# Designing an antibody Fv against ribosomal protein uS19

The target is small ribosomal subunit protein uS19 from Candidatus Vidania fulgoroideae.

Target sequence (residues cited without a prefix): MKFCDFKLLKKINNYYEGKIKFIKTWSRSSTILPKFVGLTIFVHNGKKHIPVYVSENMIGYKIGEFSHTKISPKHKK

Starting Fv (heavy chain H: and light chain L:, each numbered sequentially): VH: EVKLEESGGGLVQAGGSMKLSCVASGFTFSNYHMNWVRQSPEKGLEWVAEIRSPRYSYATHYAESVKGRFSISRDDSRSTVYLQMNNLRAEDTGIYYCTRNSRRVGVPFDYWGQGTSVTVSS VL: DIVLTQSPASLAVSPGQRATISCRPSESPSDEDDNLFNWFQQKPGQPPKLLIYAEFNLASGVPARFTGSGSGTDFSLNIHPMEEDDIAMYFCQQITEVSYTFGGGTKLEIK

Here is the predicted structure of the unmutated complex.
């Protein structure tokens, strides 16, 4: 049902344990889990890896949705 | 404005000890991992030590060349990171920079202090 | 242990021309996901400043004339057009599991 790449999950655990210094993934289709909150994950956008800082309101979305190829226009608010 | 101000350097005899301090301002210190990086003409830039934020239980990591001799610590109530250097060697001579890891960008060393000079004489 | 070899050690470039600085890690990583590659600029009398991170991303305030390229064991920093403000030392950096490794540096000069 909800997909999350095992390699990414392992990297997240390794980061918390101090075994690695950053988290980099190609898995745009991985679902953001509560464990991801407060981390920065470098996610490939089709051309390069973009840093994605994960907040609580992002849980349940695919992480690739936050790794944009370019800046999207938005309404002023 | 982010500021990192190192102090405590100077001249020290080989085998001696020295403690460096770095006072931070302009950001929420407790959210950041902190690092020491040194620079010398002979060896260039060398990472020395890292201390993680309280969220990660202040975990520490050291370059192999300083392991067992140097100790990194932090006092979040004073926004200060320290480097205790023991059994100093001539090869420890250099400029010591305090740096932080960018939380939002996720890369280390996005802001650097001006550095403090350490000279180890034989 | 990975060694980063920068070339050339020194480079002089006329204003408006292209400067290219090369950085070669001693080993190709088995997985690109296990490495992060960055560039730093250090002007005389100043600490290093982050220039490019995660291979291709410009750090805040860095002009678009700086570009990173490469993969595996061959990375480059390009500056085009070269400006007088770009006189500095340039360092590559590779992040692996528990360590940060810097290249030996390249001195960039005008003319």
């Amino acid at each position: 049902m909800k997909f999350c790449d095992f390699k990414l999950l392992k990297k997240i655990n390794n980061y918390y344990e101090g075994k690695i210094k950053f988290i980099k993934t190609w898995s745009r289709s991985s679902t953001i889990l509560p464990k991801f909150v407060g981390l920065t994950i470098f996610v490939h956008n089709g051309k390069k890896h973009i840093p994605v800082y994960v907040s609580e309101n992002m849980i349940g979305y695919k992480i690739g949705e936050f790794s944009h190829t370019k800046i999207s226009p938005k309404h002023k608010k | 404005e982010v500021k990192l101000e190192e102090s405590g350097g100077g001249l020290v005899q080989a085998g001696g000890s020295m403690k460096l301090s770095c006072v931070a301002s302009g950001f929420t210190f407790s959210n950041y991992h902190m690092n020491w990086v040194r620079q010398s003409p002979e060896k260039g830039l060398e990472w020395v030590a890292e201390i993680r934020s309280p969220r990660y239980s202040y975990a520490t990591h050291y370059a192999e060349s300083v392991k067992g001799r140097f100790s990194i610590s932090r006092d979040d109530s004073r926004s200060t990171v320290y480097l205790q250097m023991n059994n100093l060697r001539a090869e420890d001579t250099g400029i010591y920079y305090c740096t932080r890891n960018s939380r939002r960008v996720g890369v280390p060393f996005d802001y650097w202090g001006q550095g403090t000079s350490v000279t180890v004489s034989s | 242990d990975i060694v980063l070899t920068q070339s050339p050690a020194s480079l002089a470039v006329s204003p408006g021309q292209r400067a290219t600085i090369s950085c070669r890690p001693s080993e190709s990583p088995s997985d690109e996901d296990d490495n992060l590659f960055n560039w730093f600029q250090q002007k005389p009398g100043q600490p290093p400043k982050l220039l490019i991170y995660a291979e291709f991303n410009l750090a805040s305030g860095v002009p678009a004339r700086f570009t990173g390229s490469g993969s595996g064991t061959d990375f480059s920093l390009n500056i085009h057009p070269m400006e007088e403000d770009d006189i500095a030392m340039y360092f590559c950096q590779q992040i692996t599991e528990v360590s940060y490794t810097f290249g030996g540096g390249t001195k960039l000069e005008i003319k």

All structures and binding effects described here are predicted by computation, and none has been measured in a laboratory.

## The CDR-H1, CDR-H2 and CDR-L2 contacts

The first mutant is H:Y56->R. In the parent, the best design so far, this CDR-H2 tyrosine packs against Y15, Y16 and L39 of the target. Predicted binding is greatly reduced. Arginine keeps only the contact with Y16, and the hydrogen bonds from H:H33 to Y15 and from H:R55 to Y16 disappear. A flexible, charged side chain is probably a poor replacement for a flat ring on this hydrophobic patch.

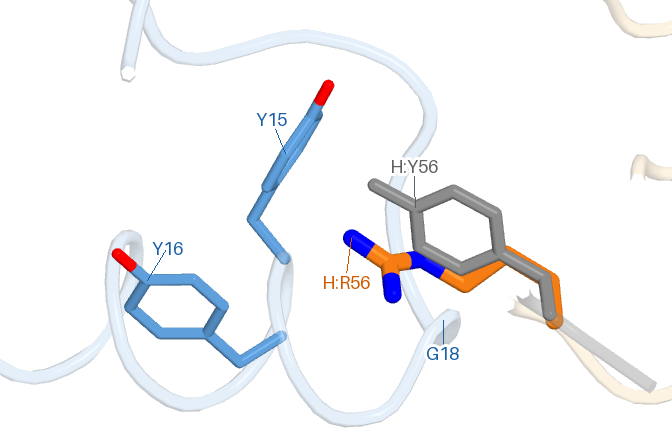
H:Y56->R near Y15, Y16 and G18, with the old binder laid onto the new pose and, as in all close-ups, the old side chain gray, the new one orange and target residues blue. Here and below, any dashes link polar atoms that lie close in one sampled model; the text follows the consensus of the predictions, so the two can differ.

L:N57->M replaces a CDR-L2 asparagine that lies against K48 and hydrogen-bonds to both K48 and the backbone of H49. The mutant ranks lower than the parent. Methionine packs against P51 instead, a nonpolar contact that apparently does not make up for the hydrogen bonds of the amide.

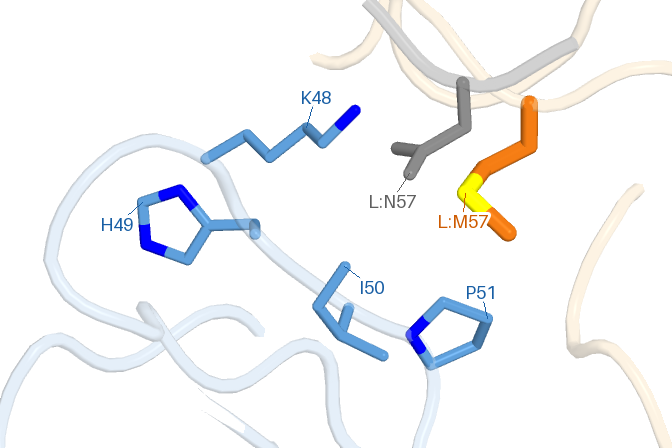
L:N57->M with target residues K48, H49, I50 and P51.

H:R52->P alters a CDR-H2 arginine that rests on Y15 and donates hydrogen bonds to the backbone of Y15 and I20. The result is a large reduction in predicted binding. Proline makes no lasting contact, and H:H33, H:R55 and H:H61 also lose hydrogen bonds, although H:Y58 and H:R103 find new partners. Losing arginine's reach and donor groups is the likely cause, perhaps compounded by proline distorting the loop.

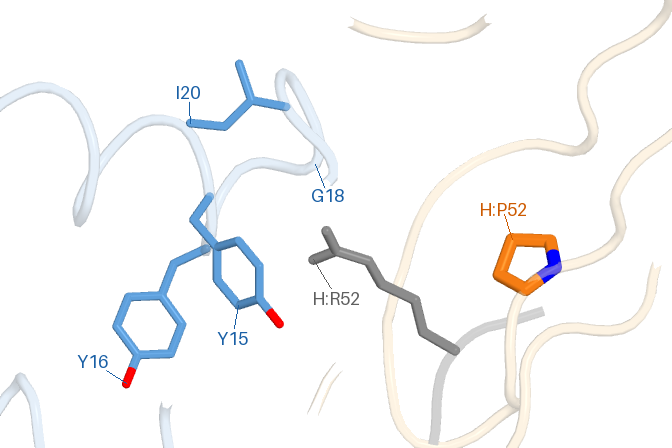
H:R52->P with target residues Y15, Y16, G18 and I20.

In CDR-H1, H:H33->W replaces a histidine that hydrogen-bonds to Y15. Predicted binding is reduced. Tryptophan packs on Y15 without that bond, while H:R52 loses its own packing there and sits close to the like charge of K21. The larger ring seems to crowd a useful neighbor.

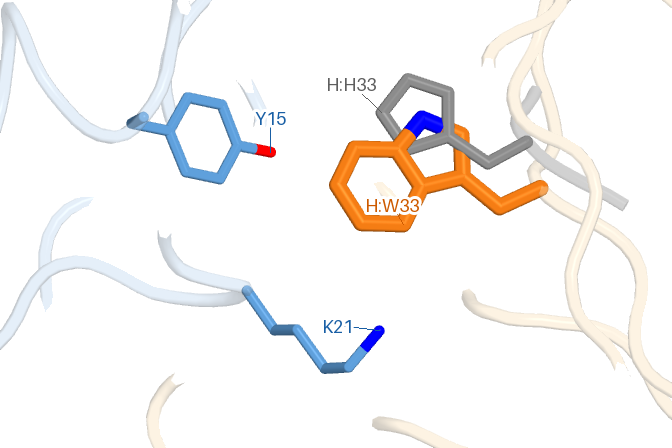
H:H33->W with target residues Y15 and K21.

## The light chain around F42 and the K19–F22 loop

L:A54->H + L:V98->D changes an alanine packed against F42 and a CDR-L3 valine that only grazes K19 and K21. This mutant ranks far lower. Its complex cannot be modelled with confidence, so no new contacts can be assigned. Histidine may be too large for the space beside F42, but either substitution could be responsible.

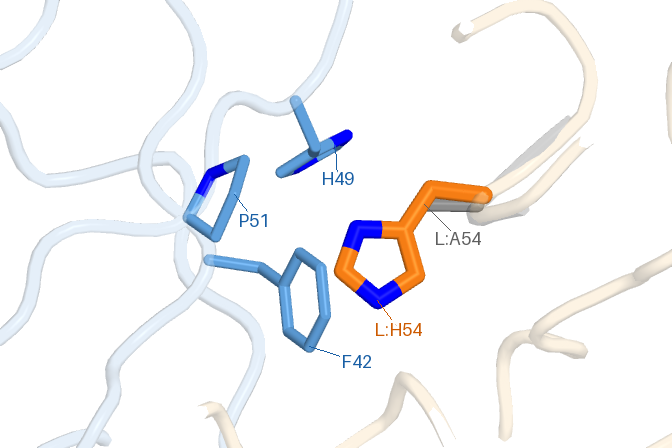
L:A54->H near F42, H49 and P51, with the mutant laid onto the parent's pose.

L:E97->Q removes the charge from a CDR-L3 glutamate in marginal contact with K19, I20 and K21. Predicted binding is sharply reduced. Glutamine only brushes K19, and hydrogen bonds from H:H33, H:R52 and H:R55 are lost. H:P108 gains packing on F22, L:D33 gains packing on W26, and L:D34 forms a salt bridge with K11. The pose may have shifted at the heavy chain's expense, but the local contacts do not explain so large an effect.

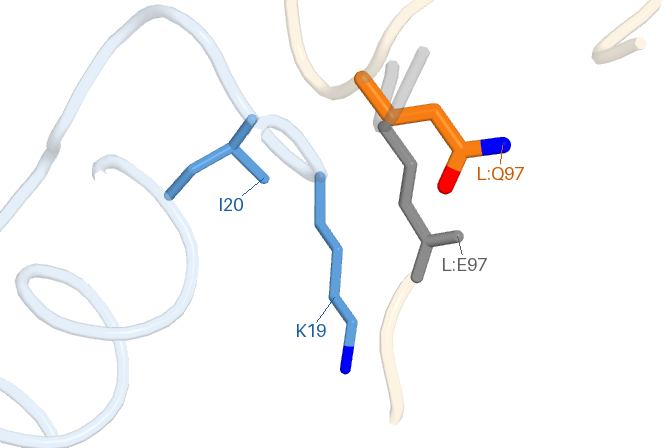
L:E97->Q with target residues K19 and I20.

L:Y53->Q replaces a framework tyrosine that packs against F42 and P51. The mutant ranks lower. Glutamine leaves F42 and scarcely reaches P51, which suggests that these nonpolar side chains are better covered by a broad aromatic ring.

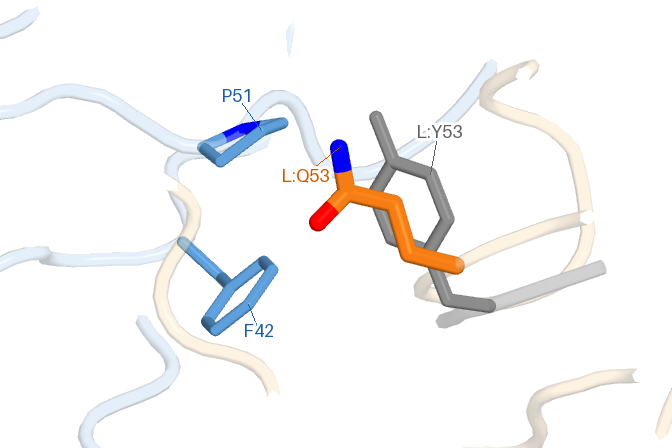
L:Y53->Q with target residues F42 and P51.

H:V107->I + L:E97->N combines a substitution at a CDR-H3 valine that skims F42 with another at the glutamate loosely touching K19, I20 and K21. Predicted binding is improved, and this mutant becomes the parent. The isoleucine has no persistent target contact, whereas the asparagine packs on I20. L:D33 gains packing on W26 and L:D34 a salt bridge with K11, but both also appeared with L:E97->Q, so they cannot by themselves explain the result. The shorter amide may fit the target loop better than glutamate or glutamine, although its effect cannot be separated from that of the isoleucine.

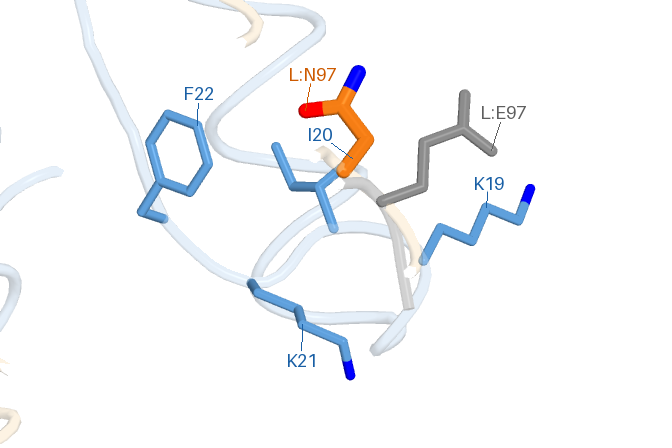
L:E97->N with target residues K19, I20, K21 and F22.

## CDR-H3 and the surroundings of K24

H:V105->I + L:E55->S changes a CDR-H3 valine lightly touching T40 and P51 and a CDR-L2 glutamate that forms a salt bridge with K24. It ranks lower than the new parent. Isoleucine packs on P51, but serine holds no target contact. CDR-H3 also rearranges: H:R103 trades its hydrogen bond to the G38 backbone for one to Y53, H:I107 meets F42, and H:R104 loses T40 and Y53. The broken salt bridge and the altered loop contacts are both plausible causes.

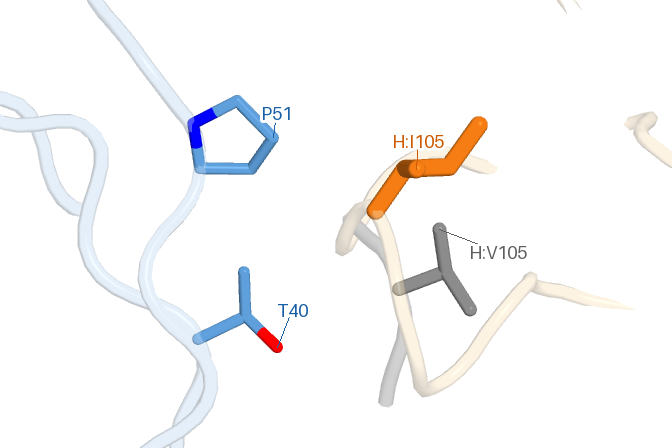
H:V105->I with target residues T40 and P51.

L:N35->Y replaces a CDR-L1 asparagine whose backbone hydrogen-bonds to K24. The mutant ranks higher and is carried forward as the parent. Tyrosine keeps the bond, as a main-chain interaction allows, and the backbone of L:E32 now bonds to K24 as well. The ring has no evident target contact of its own, so it may act indirectly by settling CDR-L1 against the target.

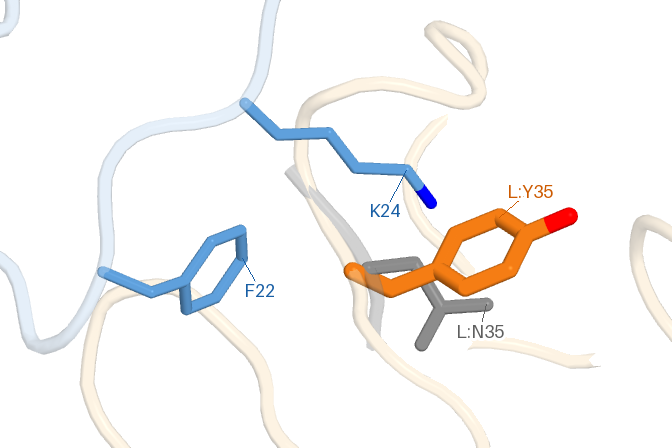
L:N35->Y with target residues F22 and K24.

## The aromatic patches and their neighboring loops

H:Y56->F + H:R104->K alters the tyrosine on Y15, Y16 and L39, together with a CDR-H3 arginine that packs on Y53 and bonds to T40 through its backbone. Predicted binding is essentially unchanged, and the parent is kept. Phenylalanine preserves the ring's contacts, and lysine still packs on Y53, though the T40 bond is absent. H:R55 gains packing on Y16. Each substitution retains the character of the original side chain, which probably explains the tolerance.

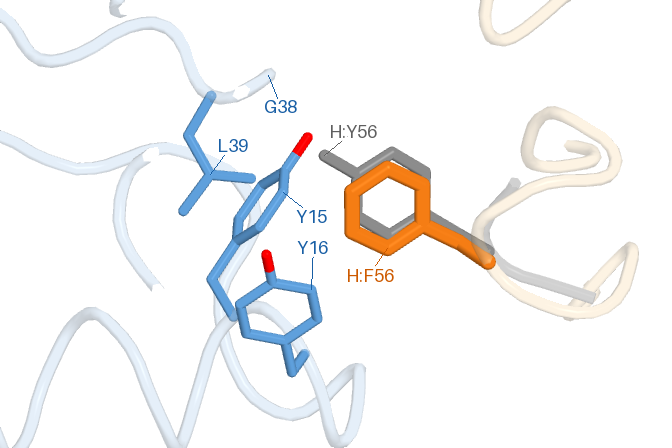
H:Y56->F with target residues Y15, Y16, G38 and L39.

H:R104->K + L:E55->D again changes the arginine at T40 and Y53, this time while shortening the glutamate paired with K24. Here predicted binding is reduced. Lysine keeps the arginine's contacts, but aspartate hardly reaches K24. CDR-L1 loses the salt bridges from L:D31 to K7 and from L:D33 to K11, along with the L:E32 bond to K24, while H:E50 gains a salt bridge with K21 and L:D34 packs on F22. Because lysine was tolerated in the previous mutant, aspartate is the likelier cause: it has the charge for K24 but seems to lack the length.

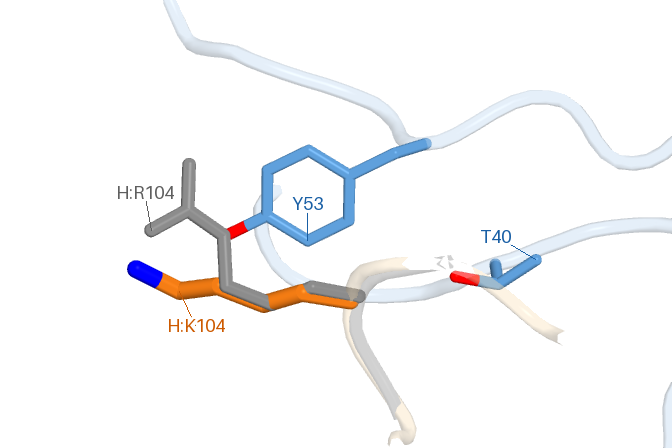
H:R104->K with target residues T40 and Y53.

L:L36->W + L:N97->P replaces a CDR-L1 leucine packed against F22, K24 and F42, and the asparagine that rests on I20 and, in this parent, shares a backbone hydrogen bond with K21. The mutant ranks far lower. Tryptophan keeps the leucine's partners and adds H49, while proline stays on I20 but loses the K21 bond. L:D31 lets go of K7 and L:D33 of K24, although H:E50 pairs with K21. Tryptophan's bulk may displace CDR-L1, and proline's rigid backbone, which lacks an amide hydrogen, may suit CDR-L3 poorly. Their contributions cannot be told apart.

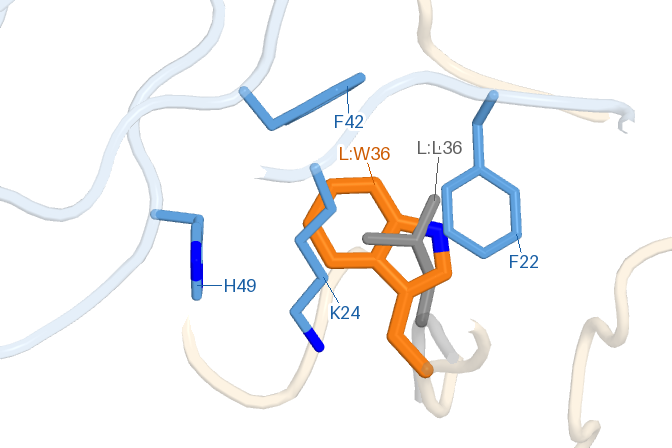
L:L36->W with target residues F22, K24, F42 and H49.

H:S102->N changes a CDR-H3 serine with no stable contact to the target. Predicted binding is about the same, so the parent stays. Asparagine also remains out of contact, which probably explains the indifference, and a new hydrogen bond from L:D33 to W26 brings no clear benefit.

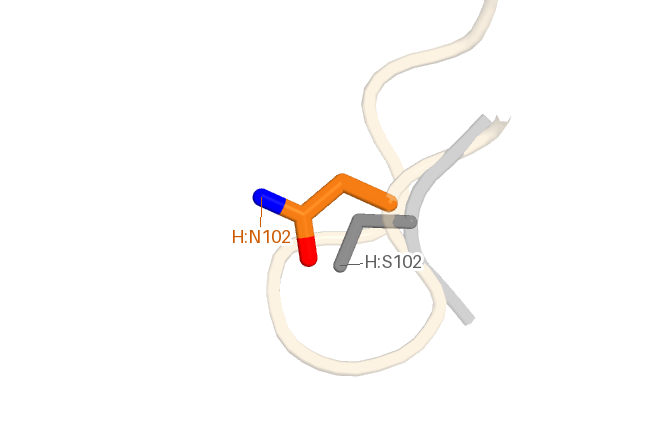
H:S102->N, with no target residue close enough to be drawn.

H:Y56->F, now on its own, removes the hydroxyl from the ring lying against Y15, Y16 and L39. Predicted binding is again effectively unchanged, and the substitution is not kept. Phenylalanine packs on the same residues. Together with the arginine mutant, this suggests that the position depends on its ring and has little use for the hydroxyl.

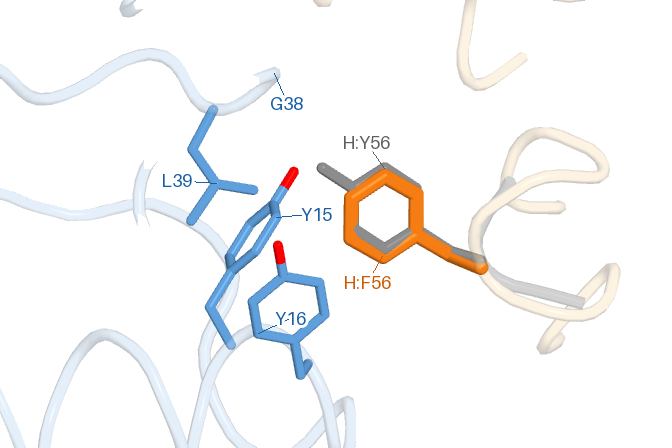
H:Y56->F alone, with target residues Y15, Y16, G38 and L39.

## The complete interface

The best design carries H:V107->I + L:N35->Y + L:E97->N. Its predicted binding is greatly improved over the starting Fv, and its interface is modelled with confidence.

Final sequence: VH: EVKLEESGGGLVQAGGSMKLSCVASGFTFSNYHMNWVRQSPEKGLEWVAEIRSPRYSYATHYAESVKGRFSISRDDSRSTVYLQMNNLRAEDTGIYYCTRNSRRVGIPFDYWGQGTSVTVSS VL: DIVLTQSPASLAVSPGQRATISCRPSESPSDEDDYLFNWFQQKPGQPPKLLIYAEFNLASGVPARFTGSGSGTDFSLNIHPMEEDDIAMYFCQQITNVSYTFGGGTKLEIK

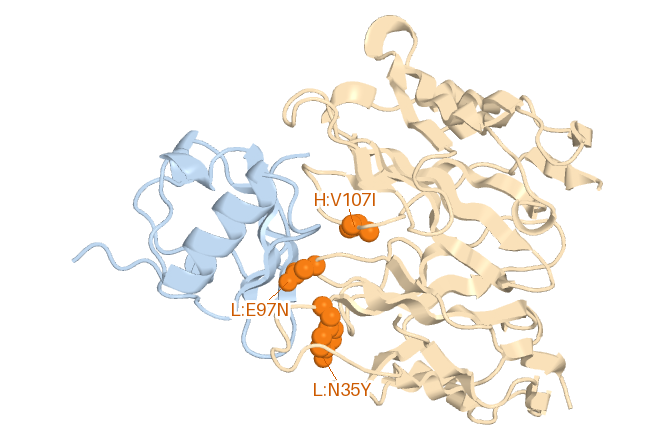
The final complex, with the target pale blue, the binder pale orange and side chains that differ from the start as orange spheres.

The predictions favor a binder that covers the target's hydrophobic patches with side chains of fitting size. At Y15, Y16 and L39, this means tyrosine or phenylalanine at position H:56, supported by hydrogen bonds from H:H33, H:R52 and H:R55. Around F22, F42 and P51, it means the ring of L:Y53, with L:A54 and L:L36 best left as they are. On the target's Y53, either arginine or lysine at H:104 appears acceptable.

The polar contacts seem to depend on reach as well as charge. The aspartates of CDR-L1 meet K7 and K11, glutamate at L:55 reaches K24, and the amide of L:N57 bonds to the H49 backbone. Tyrosine at L:35 is favored, possibly for its effect on the loop, as is asparagine at L:97 against I20 and K21, though only tested alongside H:I107.

The predictions argue against replacing the contact rings with flexible polar side chains, trading the hydrogen bonds of H:H33 or L:N57 for packing, and placing proline at H:52 or glutamine at L:97. Paired substitutions also suggest caution about shortening L:E55, enlarging L:A54 or L:L36, and introducing proline at L:97 or aspartate at L:98.